A phenylalanine sits at the end of the last helix of this target, the CheY-like receiver domain-containing protein from Owenweeksia hongkongensis. The starting nanobody touches it with both CDR2 and CDR3.

The target sequence: MTHNPPIKVLYVDDEPINTTLFKINFKKHFEVILSMSGEEALAKLEANEDIDVVVSDFKMPGLNGVEFIREANEKYGQRPSVILTGFDTNKDIEEAMQDGNVNALLHKPMDKEELIETVNKCYKNFHPSL

The starting nanobody: QVQLQESGGGLVQPGGSLRLSCAASGDNFKRYNTGWYRQAPGHQRELVAVKVGGGRAYYTESVKGRFTISRDNARKMVYLQMNSLKPEDTAVYYCNARLFIGGINSPIYEEYWGQGTQVTVSS

Computed backbone of the complex, before any changes:
Amino acid sequence: MTHNPPIKVLYVDDEPINTTLFKINFKKHFEVILSMSGEEALAKLEANEDIDVVVSDFKMPGLNGVEFIREANEKYGQRPSVILTGFDTNKDIEEAMQDGNVNALLHKPMDKEELIETVNKCYKNFHPSL
Amino acid sequence: QVQLQESGGGLVQPGGSLRLSCAASGDNFKRYNTGWYRQAPGHQRELVAVKVGGGRAYYTESVKGRFTISRDNARKMVYLQMNSLKPEDTAVYYCNARLFIGGINSPIYEEYWGQGTQVTVSS
């Protein structure tokens, strides 16, 4: 599904190759903003009110993906937020899903079509029909 | 739990302006998406504007360019600036707050409404 303007996705991952691959894989589907840390991502959210969906790796130095999303929602308001993890769901992710801070969980390796579908569903759920 | 109270409605001439305010109380106001809806006599309540938490504002087509939604998280206020008002804008305006807490395949949300404020656009 293509939106006008396109859905703006903030992708957060501390590994440069992962951020580069994400942009290459998804730039034709979304407007992509990249961030290398939770702290940088918080600054990006402060500067860019028009970011629609957050997609974050879970395991990162400093703020992990759940900690980052909780702080982002607290400071800047709830946005649809997706966690990527290489492991089975853990307690922190589960609690964040139960309280609405994390809206979807995807497992690595990332399936392109699954991510596109997840982002579109998140966007639709947060934006009432006009 | 969030409580909402609108104010700022009234009678105005076509072409005029009003600013609606919505005072919120309760915990975690910053997390809620906020919006304005309106209901004219004999019509269903319709979305006017919504601001997804920290995201974009969206407007129904008939008010684009004339109305602006904004919020002040520190004061727990939501505003609707209404310019170039037309008789068709006459309605009761309601403030809304919504928090999404379900999964993407089974959406659930908390939702709260104010009591409404009347806007009348007439010569």

That phenylalanine is the target's F126. Numbering runs sequentially along each chain and follows no antibody scheme. Every structure here is a model, and each effect on binding comes from computation rather than experiment. The starting nanobody is the first working design.

The first design makes the change F100→N in CDR3, where the phenylalanine packs against the target's N103, N125 and F126 and hydrogen-bonds to Q78 through its backbone. Predicted affinity is about the same, and the change is not kept. The asparagine retains the contacts with Q78 and F126 and bonds to the backbone of N125, so a polar contact may make up for the lost ring.

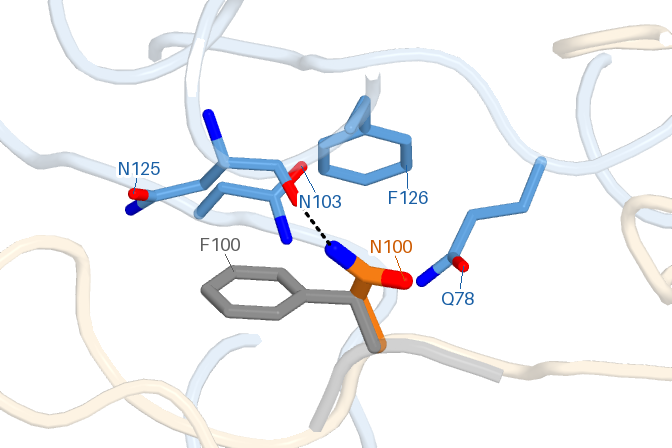
F100→N near the target's Q78, N103, N125 and F126, with the old side chain gray, the new one orange and target residues blue, as in all the close-ups. In every panel, a dashed line is a polar contact in that particular model; the description keeps to bonds found in a majority of the models.

Further along CDR3, I104→G removes a side chain that lies against the target's N103, A104, T118, K121 and C122. Predicted affinity hardly moves, and I104 stays. The glycine only grazes M97 and N103 of the target, while the binder's N105 gains a backbone bond to K121. The loop may compensate by settling differently.

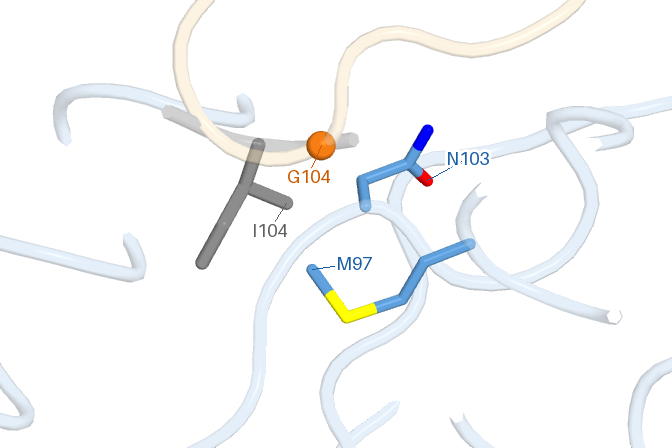
I104→G near the target's M97 and N103, with the old binder laid onto the new pose.

F100→L replaces the ring that meets the target's N103, N125 and F126 with a branched aliphatic group. Again predicted affinity is level, and the working design stands. Leucine still reaches N125 and F126, which suggests that a smaller hydrophobic side chain does this job adequately.

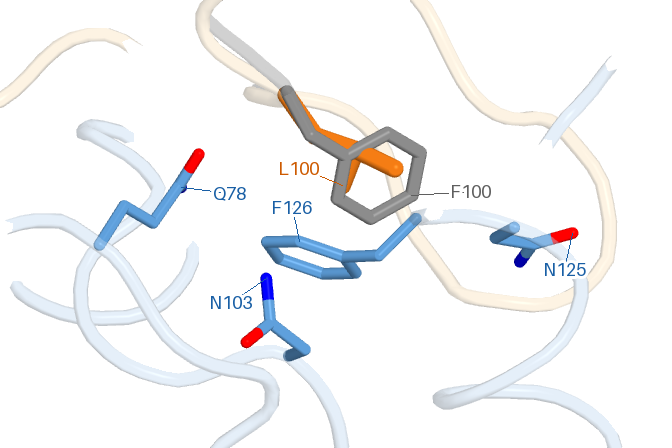
F100→L beside the target's Q78, N103, N125 and F126.

The binder's N105, also in CDR3, hydrogen-bonds to the target's K121, and the next design makes the change N105→G. Predicted affinity is essentially unchanged, so the asparagine remains. Glycine makes no lasting contact with the target. The lost bond is probably worth little, as is common when a flexible lysine can bond to water instead.

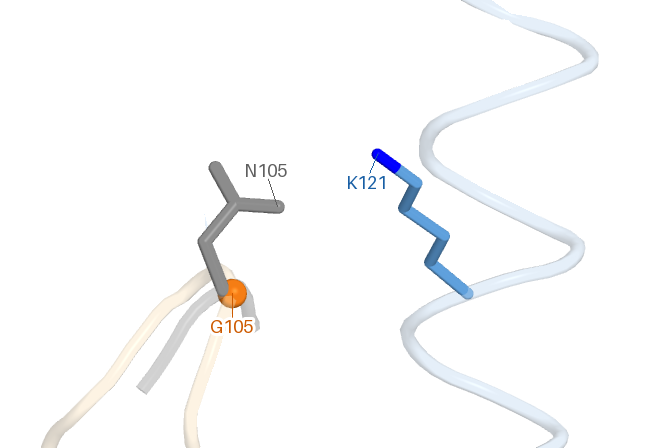
N105→G beside the target's K121.

Two changes come together in Y59→L and G102→Y. The CDR2 tyrosine only brushes the target's L130, and the CDR3 glycine only brushes its N103. Predicted affinity is far lower, and both are discarded. The model cannot place this variant with confidence, so there are no new contacts to read. Either change could disturb the binder's own shape, and their effects cannot be separated.

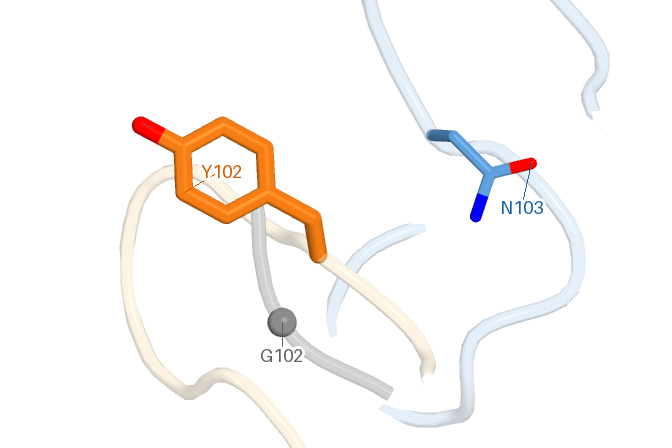
G102→Y near the target's N103, with the variant laid onto the earlier design's pose.

In CDR2, G55→I adds bulk to a residue that lightly touches the target's E49, I51 and R79. This design has lower predicted affinity and is set aside. The isoleucine packs against E49, while the binder's Y58 loses its bond to the target's Y123. A branched, greasy side chain may be a poor match for these charged neighbours.

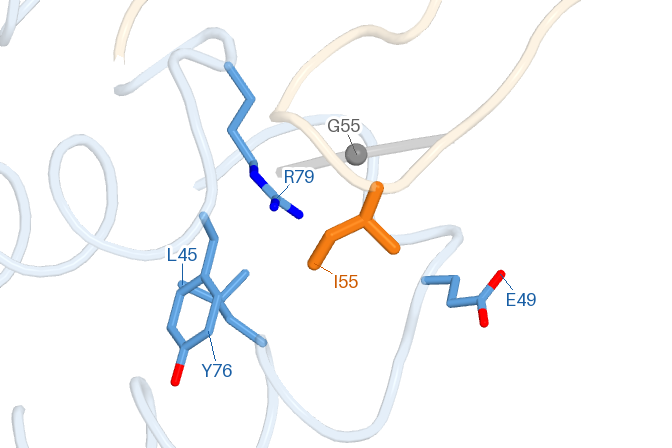
G55→I among the target's L45, E49, Y76 and R79, with the old binder laid onto the new pose.

The same glycine changes again in G55→Q, paired with R56→K. The arginine forms a salt bridge with the target's D52, packs against D50 and bonds to the backbones of E49 and D50. Predicted affinity holds steady, and neither change is adopted. Glutamine hydrogen-bonds to the target's R79 and the backbone of L45, while lysine preserves the salt bridge. Position 55 seems able to house a polar side chain, although a gain from one change could hide a loss from the other.

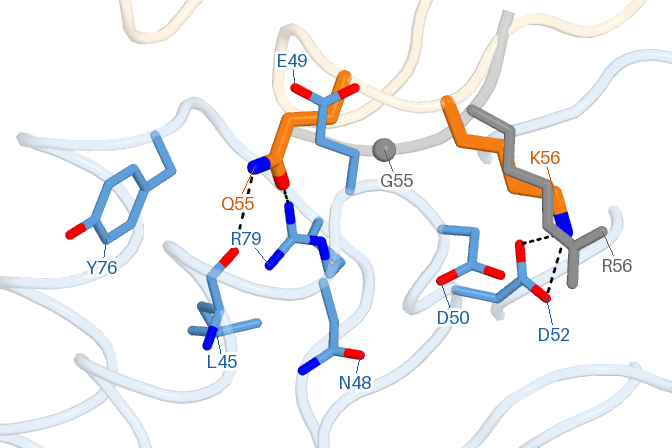
G55→Q and R56→K with the target's L45, N48, E49, D50, D52, Y76 and R79.

Another CDR2 design combines G54→P and Y58→E. The glycine backbone hydrogen-bonds to the target's Y76 and R79, and the tyrosine bonds to D52, Y123 and H127 while resting against H127. There is no clear shift in predicted affinity, and the working design stays. Proline trades the backbone bonds for packing against E49, Y76 and R79. Glutamate keeps the bonds to Y123 and H127 but not to D52, whose negative charge it shares. The effects may be small, or they may cancel.

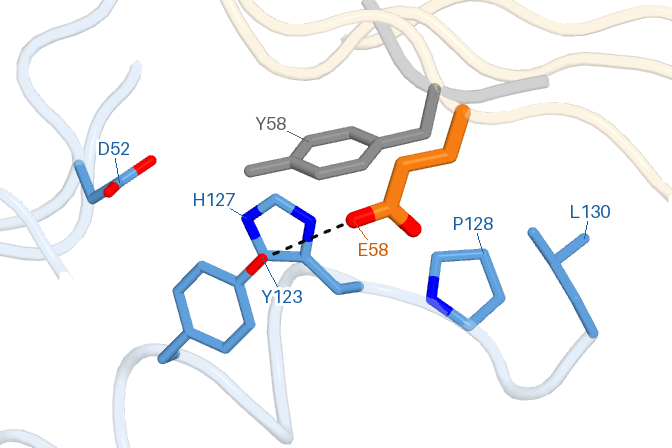
Y58→E beside the target's D52, Y123, H127, P128 and L130.

Next G54→P is paired with I104→V, altering both the glycine bonded to the target's Y76 and R79 and the isoleucine that spans its N103, A104, T118, K121 and C122. Predicted affinity is higher, and this becomes the working design. Proline packs against Y76, G77 and R79, and the shorter valine forms a backbone-to-backbone bond with N103. In CDR1, K30 now bonds to the backbone of the target's K75, and R31 gains side-chain contacts with Q78. A stiffer CDR2 and a closer fit in CDR3 are both plausible reasons, and neither change can take the credit alone.

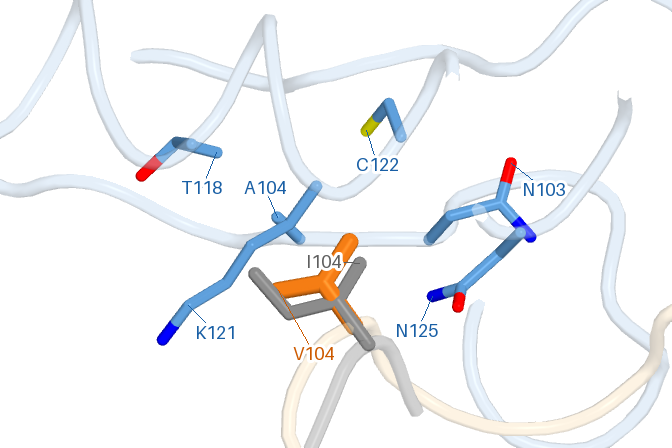
I104→V against the target's N103, A104, T118, K121, C122 and N125.

K30→N shortens the CDR1 residue that now bonds to the backbone of the target's K75. The result is higher predicted affinity, and N30 joins the working design. Asparagine bonds to the backbone of the neighbouring E74 instead, and the binder's G102 gains a backbone bond to the target's N103. A short amide probably gives up less freedom than lysine when it bonds at this helix end, and it avoids placing a positive charge near K75.

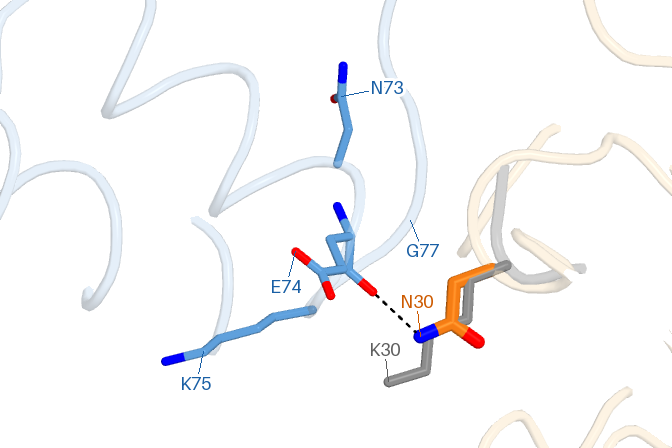
K30→N beside the target's N73, E74, K75 and G77.

The following design makes V52→T and V104→I. In CDR2, V52 packs against the target's F126 and H127, while V104 contacts its A104, K121 and C122 and bonds through the backbone to N103 and N125. Predicted affinity falls sharply, so both valines stay. Threonine scarcely reaches F126 and H127. Isoleucine recovers its original contacts but gives up the backbone bond to N103. A polar hydroxyl facing the target's rings is a likely cost, though the change at 104 may share the blame.

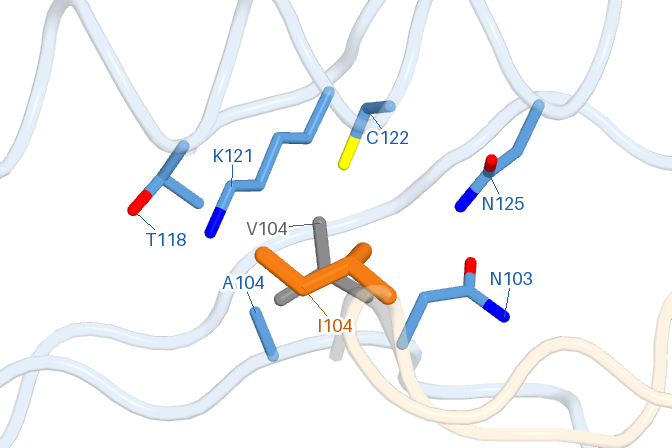
V104→I against the target's N103, A104, T118, K121, C122 and N125.

With F100→P, the binder gives up the aromatic ring that lies against the target's N103, N125 and F126. Predicted affinity is much as before, and proline is not carried forward. Its only packing partner is F126. As with asparagine and leucine, the wider reach of phenylalanine appears to be dispensable.

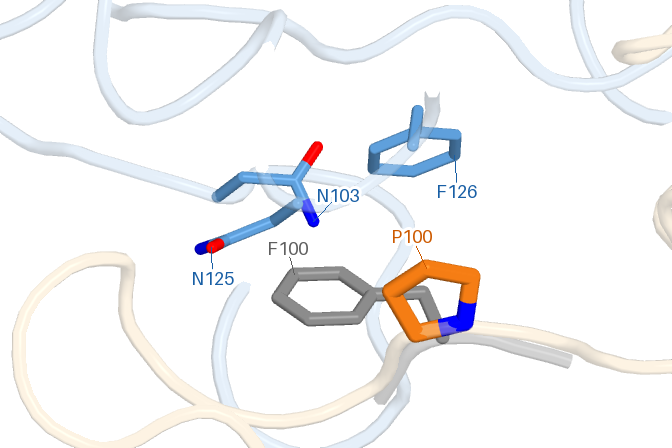
F100→P near the target's N103, N125 and F126.

F100→Y adds a hydroxyl to that same ring, beside the target's N103, N125 and F126. Predicted affinity comes out higher, and Y100 enters the working design. Tyrosine keeps all that packing, extends it to C122, hydrogen-bonds to N125 and makes a backbone bond to N103. The binder's N33 also settles against F126. The gain probably comes from combining broad packing with a polar bond, which none of the other residues tried here manages.

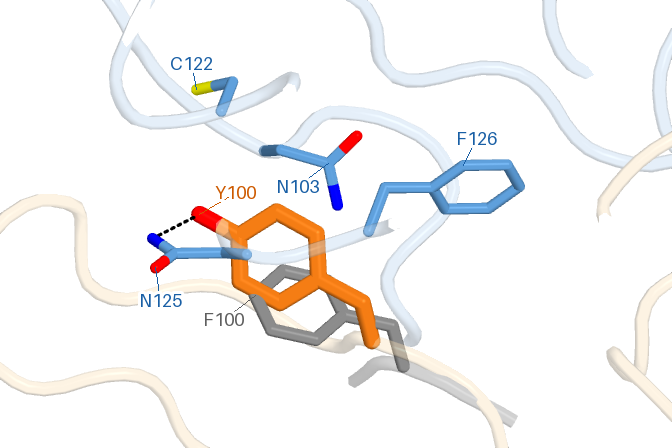
F100→Y with the target's N103, C122, N125 and F126.

In CDR3, G102→F and P107→L replace a glycine that skims the target's N103 and a proline that rests on its N125. Predicted affinity is much lower, and the pair is dropped. Phenylalanine makes only glancing contact with the target's M97 and Q98, leucine still meets N125, and the binder's Y100 loses its backbone bond to N103. Glycine and proline both shape a backbone, so the loop may be distorted. Both designs with an aromatic residue at 102 fare badly, but each carries a second change.

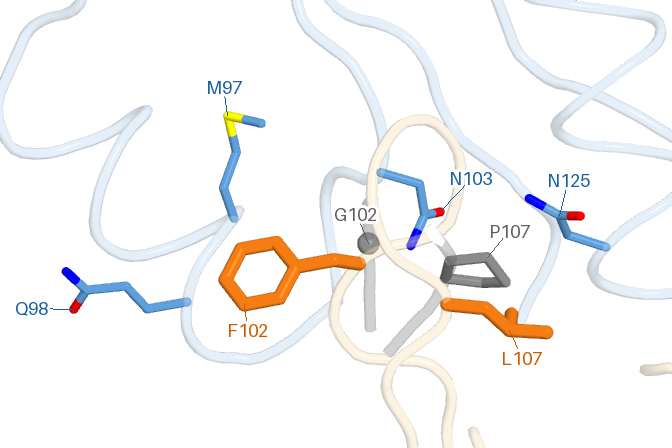
G102→F and P107→L near the target's M97, Q98, N103 and N125.

On its own, P54→A removes the CDR2 ring that packs against the target's E49 and R79. A large drop in predicted affinity follows, and proline is retained. Alanine makes only faint contact with E49, Y76 and R79, and nothing else at the interface changes appreciably. It seems to offer neither the packing and rigidity of proline nor the backbone bonds of the original glycine.

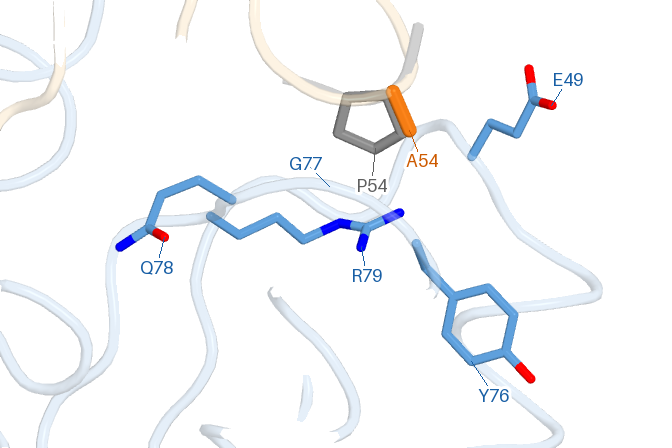
P54→A among the target's E49, Y76, G77, Q78 and R79.

N33→L and P54→N make up the next design. In CDR1, N33 bonds to the backbone of the target's F126 and packs against that residue, while P54 lies against E49 and R79. Predicted affinity is far lower, and the working design is left as it is. Leucine packs against Q78 and F126 but loses the hydrogen bond. Asparagine bonds to the target's L45, Y76 and R79, while the binder's R31 loses its side-chain contacts with Q78. The new bonds apparently do not repay what is lost, though the cost cannot be assigned to either change.

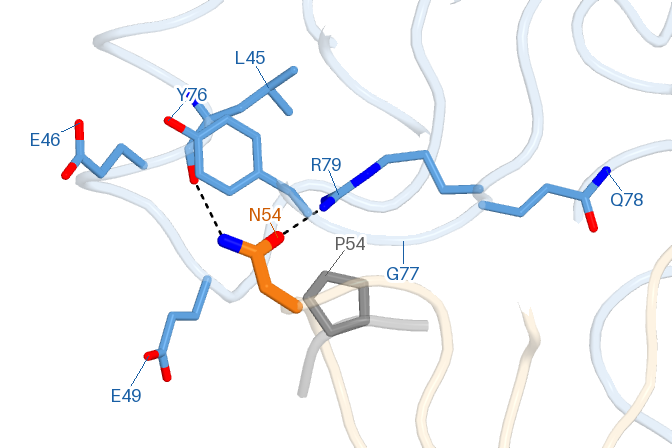
P54→N among the target's L45, E46, E49, Y76, G77, Q78 and R79.

Y58→W enlarges the CDR2 ring that hydrogen-bonds to the target's H127 and packs against H127, P128 and L130. The prediction is for lower affinity, so tyrosine stays. Tryptophan still touches H127 and L130 but loses both the bond and the contact with P128. Since glutamate keeps the H127 bond in a design that holds level, that bond may matter more than ring size.

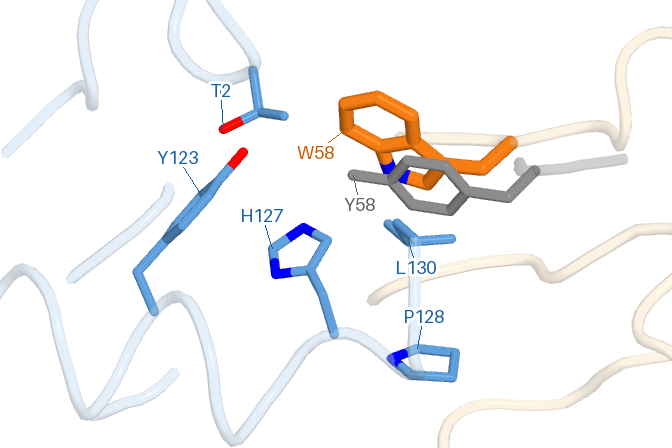
Y58→W with the target's T2, Y123, H127, P128 and L130.

The best design overall is the one completed by F100→Y, which also carries G54→P, I104→V and K30→N. Its predicted affinity is far higher than that of the starting nanobody, and its interface is modelled with confidence.

Its sequence: QVQLQESGGGLVQPGGSLRLSCAASGDNFNRYNTGWYRQAPGHQRELVAVKVGPGRAYYTESVKGRFTISRDNARKMVYLQMNSLKPEDTAVYYCNARLYIGGVNSPIYEEYWGQGTQVTVSS

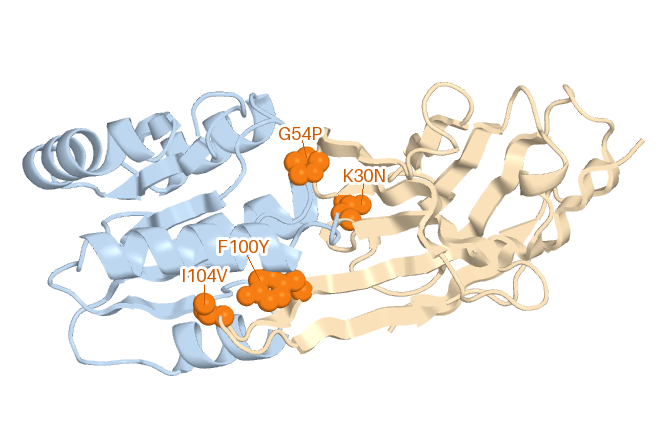
The whole final complex, with the target pale blue, the binder pale orange and the side chains that differ from the start shown as orange spheres.

The predictions favor a binder that wraps the end of the target's last helix and the tail beyond it, from N125 to P128. Binder position 100 does best with tyrosine, which both packs and hydrogen-bonds there. Position 58 suits a side chain that can bond to the target's H127, and tyrosine is preferred to tryptophan. On less direct evidence, position 52 wants a small hydrophobic residue against the target's F126 and H127, and position 33 an amide that can reach the backbone of F126.

Around the edges, the models favor proline at binder position 54 against the target's E49 and R79, and asparagine at 30 for the backbone of E74. A positive residue at 56 pairs with the target's D52 throughout the tested substitution. Valine serves at 104, although neither the original side chain there nor the one at 105 appears essential. The predictions argue against alanine at 54 and isoleucine at 55. They also suggest avoiding threonine at 52 and aromatic residues at 102, with the caveat that these are seen only alongside other changes.